Side-chain swaps in a minibinder against YjbR

Target, YjbR protein: MTSPGDVPSELLDRLRPICLALPEAYEEPAWVGVRWRIRQRTFAHVLTVDPDHQMAYARAAGTDEPVCVLTFRSPVDEVHALVAQGDPFFKPDWGADVLGMVVEEATDWDEVGELLTESYCLLAPKKLMAQVAAPAEQPAPGRPARA

Starting binder, 71 residues: PSEEYRKILELIEEIRRIFEENNPSNGEVREIAAKLYDAIEKAFEKGLISKDEARELLRQVRRLKRAFIKN

Computed backbone of the complex, before any changes:
Amino acid sequence: MTSPGDVPSELLDRLRPICLALPEAYEEPAWVGVRWRIRQRTFAHVLTVDPDHQMAYARAAGTDEPVCVLTFRSPVDEVHALVAQGDPFFKPDWGADVLGMVVEEATDWDEVGELLTESYCLLAPKKLMAQVAAPAEQPAPGRPARA
Amino acid sequence: PSEEYRKILELIEEIRRIFEENNPSNGEVREIAAKLYDAIEKAFEKGLISKDEARELLRQVRRLKRAFIKN
Repeated sequence: MTSPGDVPSELLDRLRPICLALPEAYEEPAWVGVRWRIRQRTFAHVLTVDPDHQMAYARAAGTDEPVCVLTFRSPVDEVHALVAQGDPFFKPDWGADVLGMVVEEATDWDEVGELLTESYCLLAPKKLMAQVAAPAEQPAPGRPARA
Repeated sequence: PSEEYRKILELIEEIRRIFEENNPSNGEVREIAAKLYDAIEKAFEKGLISKDEARELLRQVRRLKRAFIKN
């Protein structure tokens, strides 16, 4: 069931396995959208941006239409490199290590998994970071050889 | 893939081998990763690599960091 501002269930079905696989991560509703947290720090937040009600998000994403966005943490040097790429990345202005990404069903969810794992690791206690699974999949250049 | 993409990818793989042999500090890993991010950004801005190529190289640098950053 979707209402204005709700995140499509198809996107939540992609994000939940990624986020909740991380040690001690938990999900809770945000005042808009859904967030995933570790030790009361938010490492991922997904929302549907309504340009009339989330104007800062809409401005940062460069949209005048509703879109679903994911925000998370990333090292500042990576933020710069990804923002230089342009779409789907954008720079929210409320934290040097905050990065935004427009998401849809066709989004590269393996890349999202890697980005959110890194966000989690910037915020999690070292003991929990040690429990995070090692990098597993790496698409071959050009055409991924993923099994 | 473009010639510049292959050169940067080969550099990342060479750095991985060096890291495997030398057990770098977290600071050393982060410093090298920052230089790689900058090089990829500049290659993309100059049109030497495509958007998809730059995205894949950034992914490889992220994976390099995760493999060698210690808790």

The site was largely helical and acidic. One stretch of the target offered D77 and E78, followed by the uncharged A81, L82, A84 and Q85, while another carried D108, E111, E114 and E118. The binder met them mainly with helices 2 and 3. Every residue named here with a number above 71 is the target's, and the rest are the binder's. All structures and outcomes were computed, and none was confirmed by experiment.

1. The first design swapped E to L at position 41, where the helix 2 glutamate lay against target A84. The predicted consequence was preserved binding. Leucine touched A81 instead, apparently trading one small contact for another, and the swap was not kept.

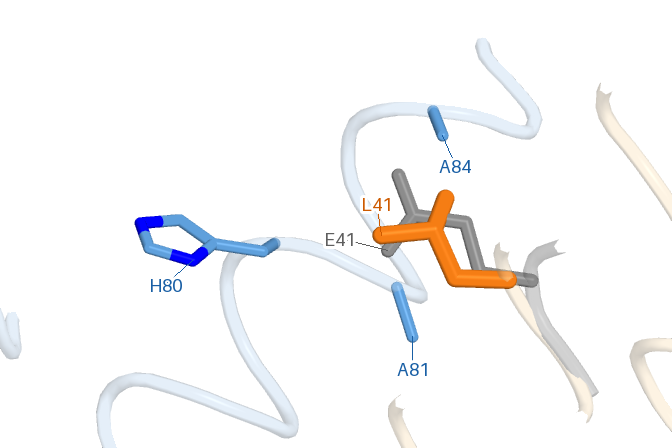
E to L at position 41, with the old side chain gray, the new one orange, and target H80, A81 and A84 blue. These views use one predicted model apiece and draw its polar contacts as dashes; the text counts only contacts that most of the models share.

2. Helix 3 took R to H at position 55 and L to T at position 58. The arginine had touched target P88 and F89 and formed a salt bridge with E111; the leucine had covered A81, L82 and Q85. This variant was predicted to bind better and became the parent sequence. H55 hydrogen-bonded to E111 and made a backbone hydrogen bond with Q85, while T58 also bonded to Q85 and stayed against L82. Elsewhere, binder E41 gained a hydrogen bond to H80, and R62 a salt bridge to E111. The richer polar network probably helped, though neither swap was tested alone.

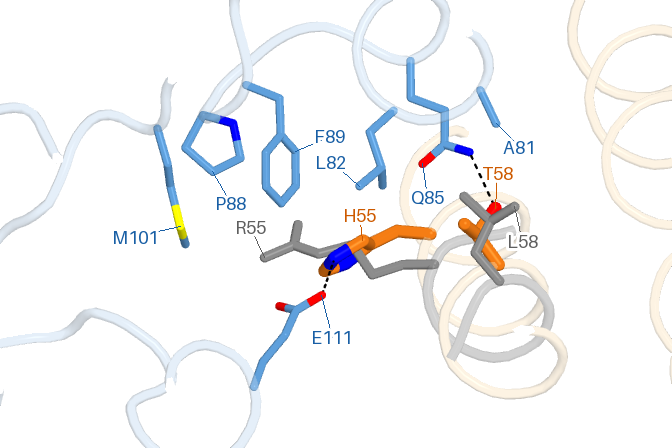
R to H at position 55 and L to T at position 58, with target L82, Q85, F89 and E111.

3. Next came E to Q at position 41 and R to Q at position 59. E41 had contacted target H80 and A84, and R59, on helix 3, had bridged D108 and E114. The prediction was a large regression from the parent sequence. Q41 only grazed A84, and Q59 hydrogen-bonded to E111, probably a poor substitute for two salt bridges.

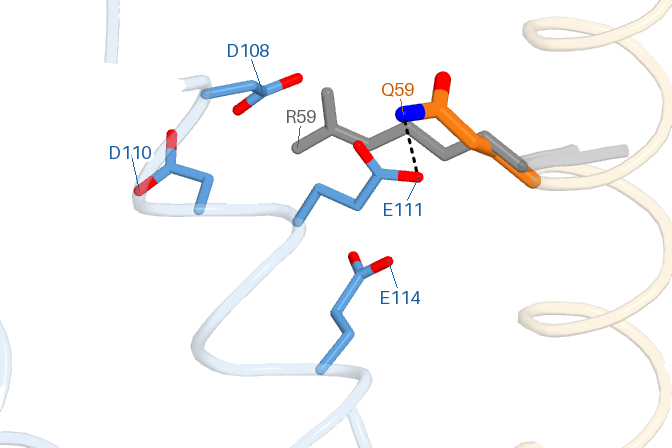
R to Q at position 59, with target D108, E111 and E114.

4. This design paired E to D at position 20, a helix 1 site without lasting target contact, with F to I at position 44, whose ring on helix 2 rested on target Q85. Binding was expected to be much weaker. Neither new residue engaged the target, and binder Y37 and E41 lost their hydrogen bonds to it. Isoleucine may have lacked the ring's reach.

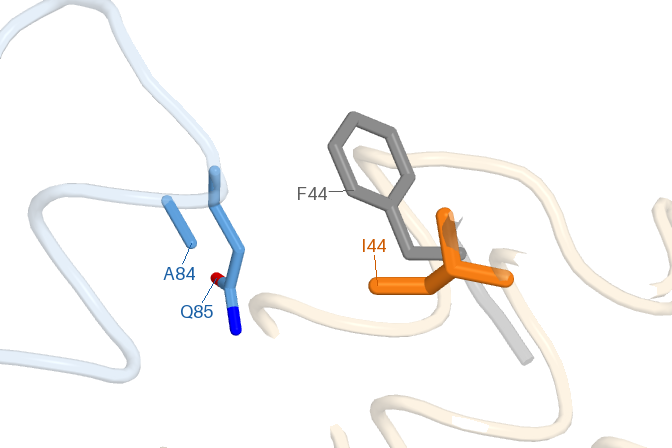
F to I at position 44, with target A84 and Q85.

5. A to E at position 54 replaced a helix 3 alanine lying against target Q85, and R to M at position 59 replaced the partner of D108 and E114. This binder was predicted to bind far less avidly than the parent sequence. It could not be placed reliably, but removing a positive charge and adding a negative one plausibly suited the acidic surface badly.

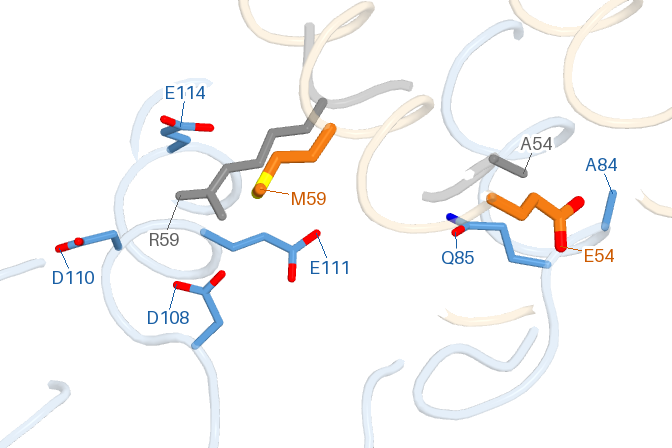
A to E at position 54 and R to M at position 59, with target Q85, D108 and E114.

6. E to D at position 20 returned, alongside A to Q at position 67, where the helix 3 alanine brushed target P135. In the model, the pair seemed to leave complex formation unaffected, and it was not kept. Neither new residue held a contact. This tolerance of D20 pointed to I44 as the likely problem in design 4.

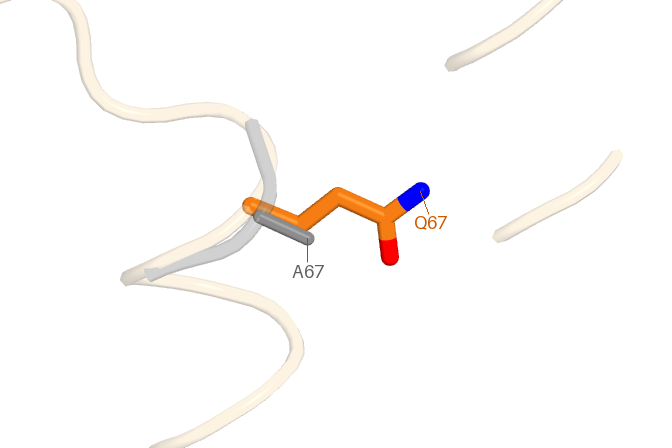
A to Q at position 67, with no target residue near enough to draw.

7. F to H at position 44 and R to N at position 59 altered the ring on target Q85 and the arginine bridging D108 and E114. The computed consequence was greatly weakened binding. No dependable arrangement of the complex emerged, so contacts could not apportion the loss.

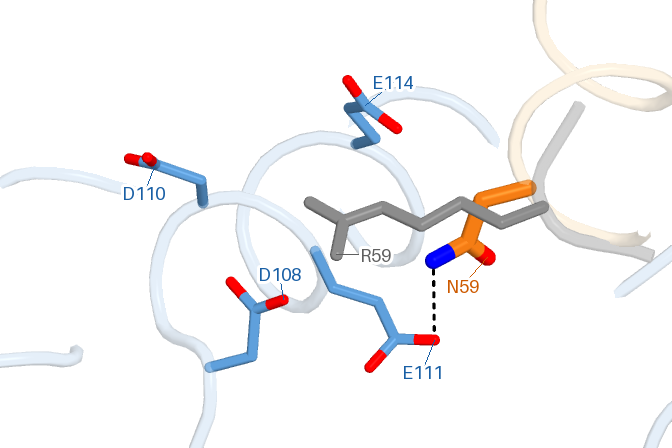
R to N at position 59, with target D108, E111 and E114.

8. H to Q at position 55 came with N to I at position 71. The histidine had engaged target Q85, F89 and E111, while the terminal asparagine skimmed M129 and A130. The variant was predicted to bind far worse. Its placement was uncertain, leaving disruption of the histidine's hydrogen bonds as only a guess.

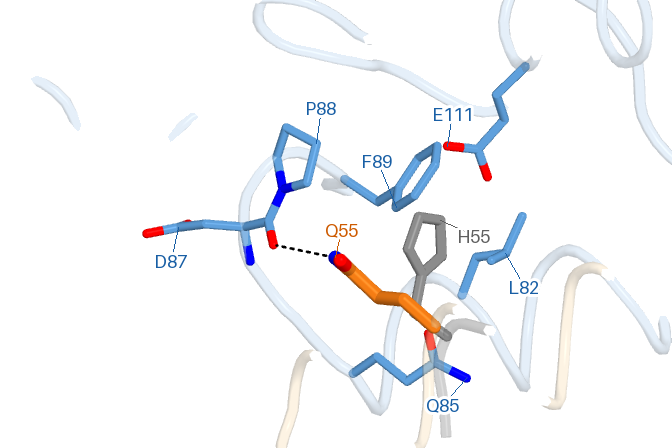
H to Q at position 55, with target Q85, F89 and E111.

9. Helix 2 took E to Y at position 41, previously against target H80 and A84, and F to T at position 44, previously against Q85. The modelled result was a regression from the parent sequence. Y41 kept A84 but not the H80 bond, T44 made no lasting contact, and binder Y37 and K51 lost hydrogen bonds. A ring at 41 apparently could not replace one at 44.

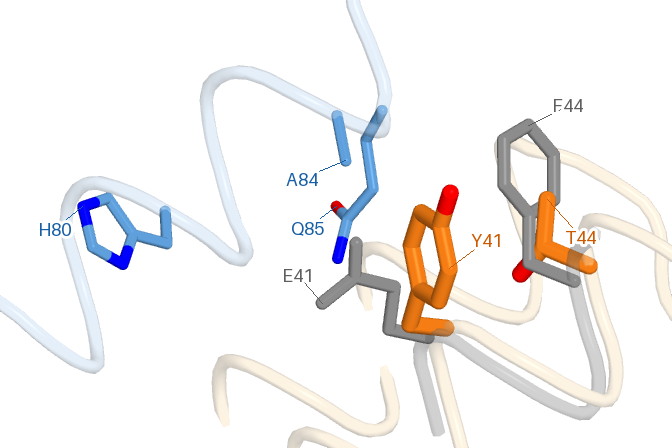
E to Y at position 41 and F to T at position 44, with target H80, A84 and Q85.

10. E to L at position 41, the partner of target H80 and A84, was now combined with K to L at position 70, a helix 3 lysine with no regular partner. Binding was expected to be much tighter, and this became the parent sequence. The contacts did not explain the gain: L41 only brushed H80 and A84, and L70 held nothing steadily. L41 had been neutral in design 1, but on a different background, so the credit remained unassigned.

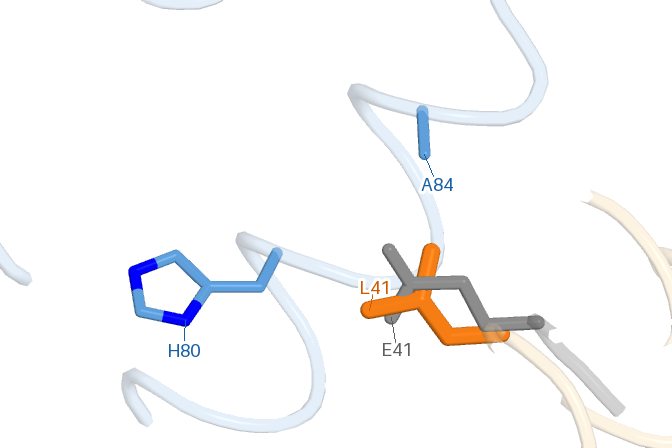
E to L at position 41, with target H80 and A84.

11. A single swap, F to V at position 44, replaced the ring now lying across target A84 and Q85. The binder was predicted to bind far less avidly than the parent sequence. Valine held neither residue, and binder K51 lost its hydrogen bond to the D87 backbone. This isolated position 44 and suggested that hydrophobicity without the ring's size and shape was insufficient.

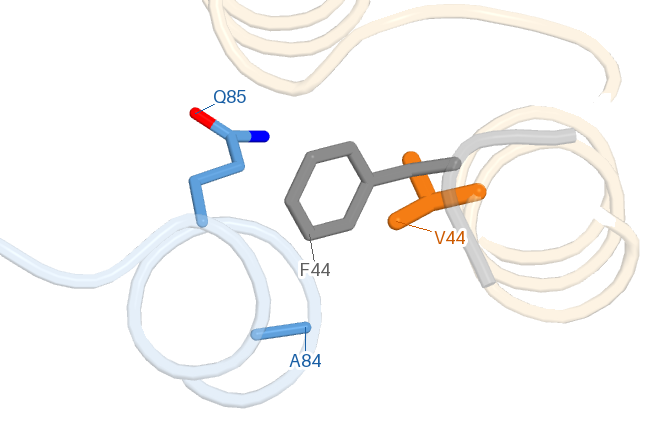
F to V at position 44, with target A84 and Q85.

12. Y to R at position 37 accompanied N to L at position 71. The helix 2 tyrosine had covered target D77, E78 and A81 and hydrogen-bonded to E78; the asparagine had touched M129. The pair seemed to strongly disfavor the modelled complex. L71 retained M129 and R37 formed a salt bridge with D77, but the tyrosine's hydrogen bond disappeared, as did binder K65's bridge to E78. Extra positive charge apparently did not repay those losses.

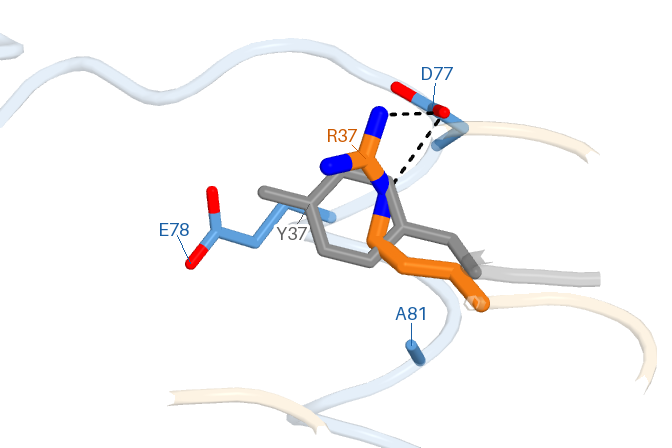
Y to R at position 37, with target D77, E78 and A81.

13. R to L at position 66 changed a helix 3 arginine that lightly touched target T117, V132 and A133. The predicted consequence was strengthened binding, and the design became the parent sequence. The binder shifted, settling L66 against E114 and E118 and L70 against V132. The arginine had formed no salt bridge, and leucine probably fitted better along the glutamates' aliphatic stems.

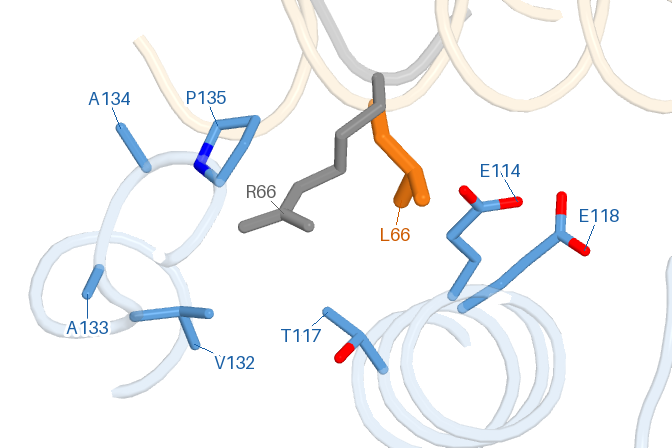
R to L at position 66, with target E114, T117, E118 and V132.

14. L to M at position 41 was joined by K to Y at position 51. The leucine had rested on target A81, and the helix 3 lysine had hydrogen-bonded to the D87 backbone. The variant was computed to bind far worse. M41 grazed H80 and A84, while Y51 leaned on Q85. Losing both the D87 bond and binder H55's backbone bond with Q85 may have been responsible.

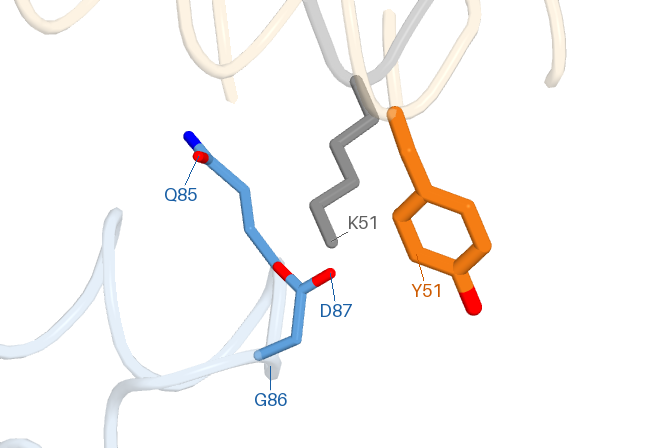
K to Y at position 51, with target Q85, G86 and D87.

15. R to E at position 59 and L to N at position 70 changed the partner of target D108 and E114 and the leucine on V132. The prediction was a regression from the parent sequence. E59 sat close to D108 and E111, presumably repelling them, and N70 only skimmed M129 and A130.

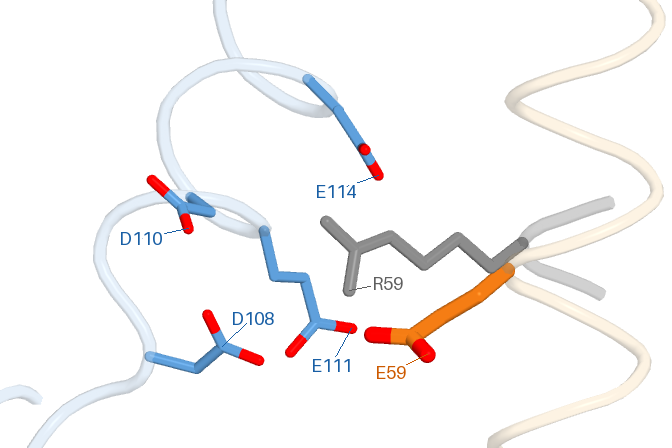
R to E at position 59, with target D108, E111 and E114.

16. Helix 2 took A to G at position 34, which had touched target D77, and F to Y at position 44, which had covered A84 and Q85. Binding was expected to be weaker. Glycine scarcely reached D77, and tyrosine kept Q85 but lost A84. Thinner packing, or glycine's tendency to loosen helices, could account for it.

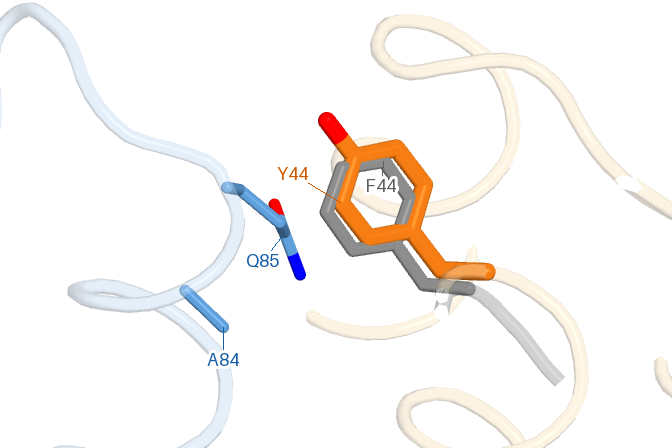
F to Y at position 44, with target A84 and Q85.

17. R to E at position 59 was paired with R to N at position 62. R59 had bridged target D108 and E114, and R62, one turn along, had bridged E78, E111 and E114. This binder was predicted to bind far less avidly than the parent sequence. No trustworthy complex emerged, plausibly because so much charge complementarity was gone.

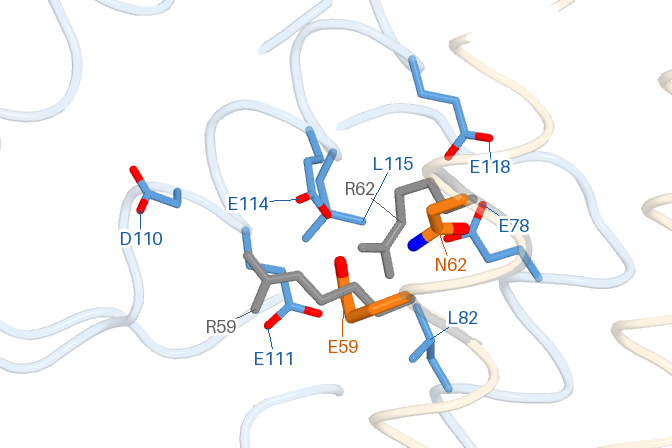
R to E at position 59 and R to N at position 62, overlaid on the parent's pose, with target E78, E111 and E114.

18. Y to F at position 37 removed the hydroxyl from a residue hydrogen-bonded to target E78, and R to E at position 62 reversed the charge facing E78, E111 and E114. Relative to the parent sequence, the pair seemed to strongly disfavor the predicted complex. Placement was again unreliable. Repulsion at 62 was the likelier cause, though the swaps were not separated.

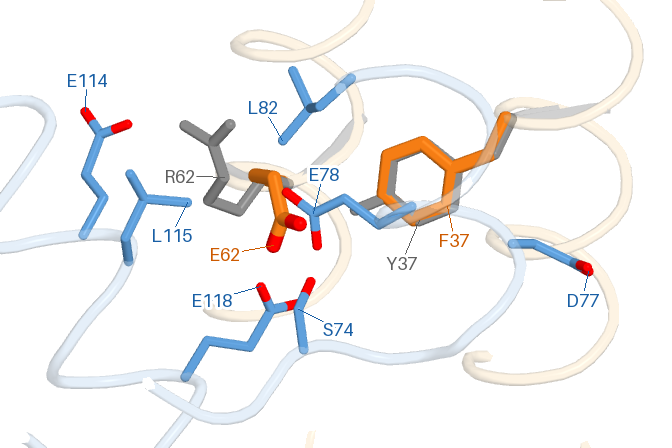
Y to F at position 37 and R to E at position 62, overlaid on the parent's pose, with target D77, E78 and E114.

The best binder was design 13, which carried L41, H55, T58, L66 and L70. Its interface was confidently modelled, and it was predicted to bind far better than the start.

Final sequence: PSEEYRKILELIEEIRRIFEENNPSNGEVREIAAKLYDAILKAFEKGLISKDEAHELTRQVRRLKLAFILN

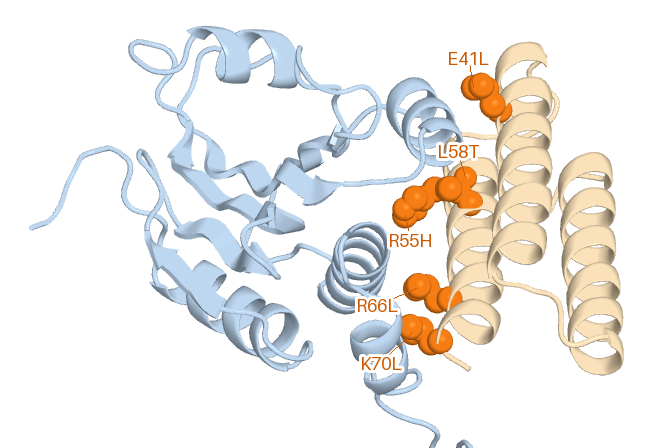
The final complex, with the target pale blue, the binder pale orange and side chains that differ from the start as orange spheres.

The predictions favor a binder that meets the target's acids with basic side chains on helix 3: R59 for D108 and E114, and R62 for E78, E111 and E114, supported by the untested R63 and K65. Around target Q85 they favor phenylalanine at 44, a small residue at 54 and the hydrogen-bonding pair H55 and T58, with K51 reaching the D87 backbone and Y37 bonding to E78. Leucine suits the flanking positions 41, 66 and 70. Since most swaps came in pairs, the preferences at 44 and 66 rest on the cleanest evidence. The predictions argue against neutralizing or reversing the charges at 59 and 62, shrinking the ring at 44, and assuming that arginine helps everywhere on an acidic target.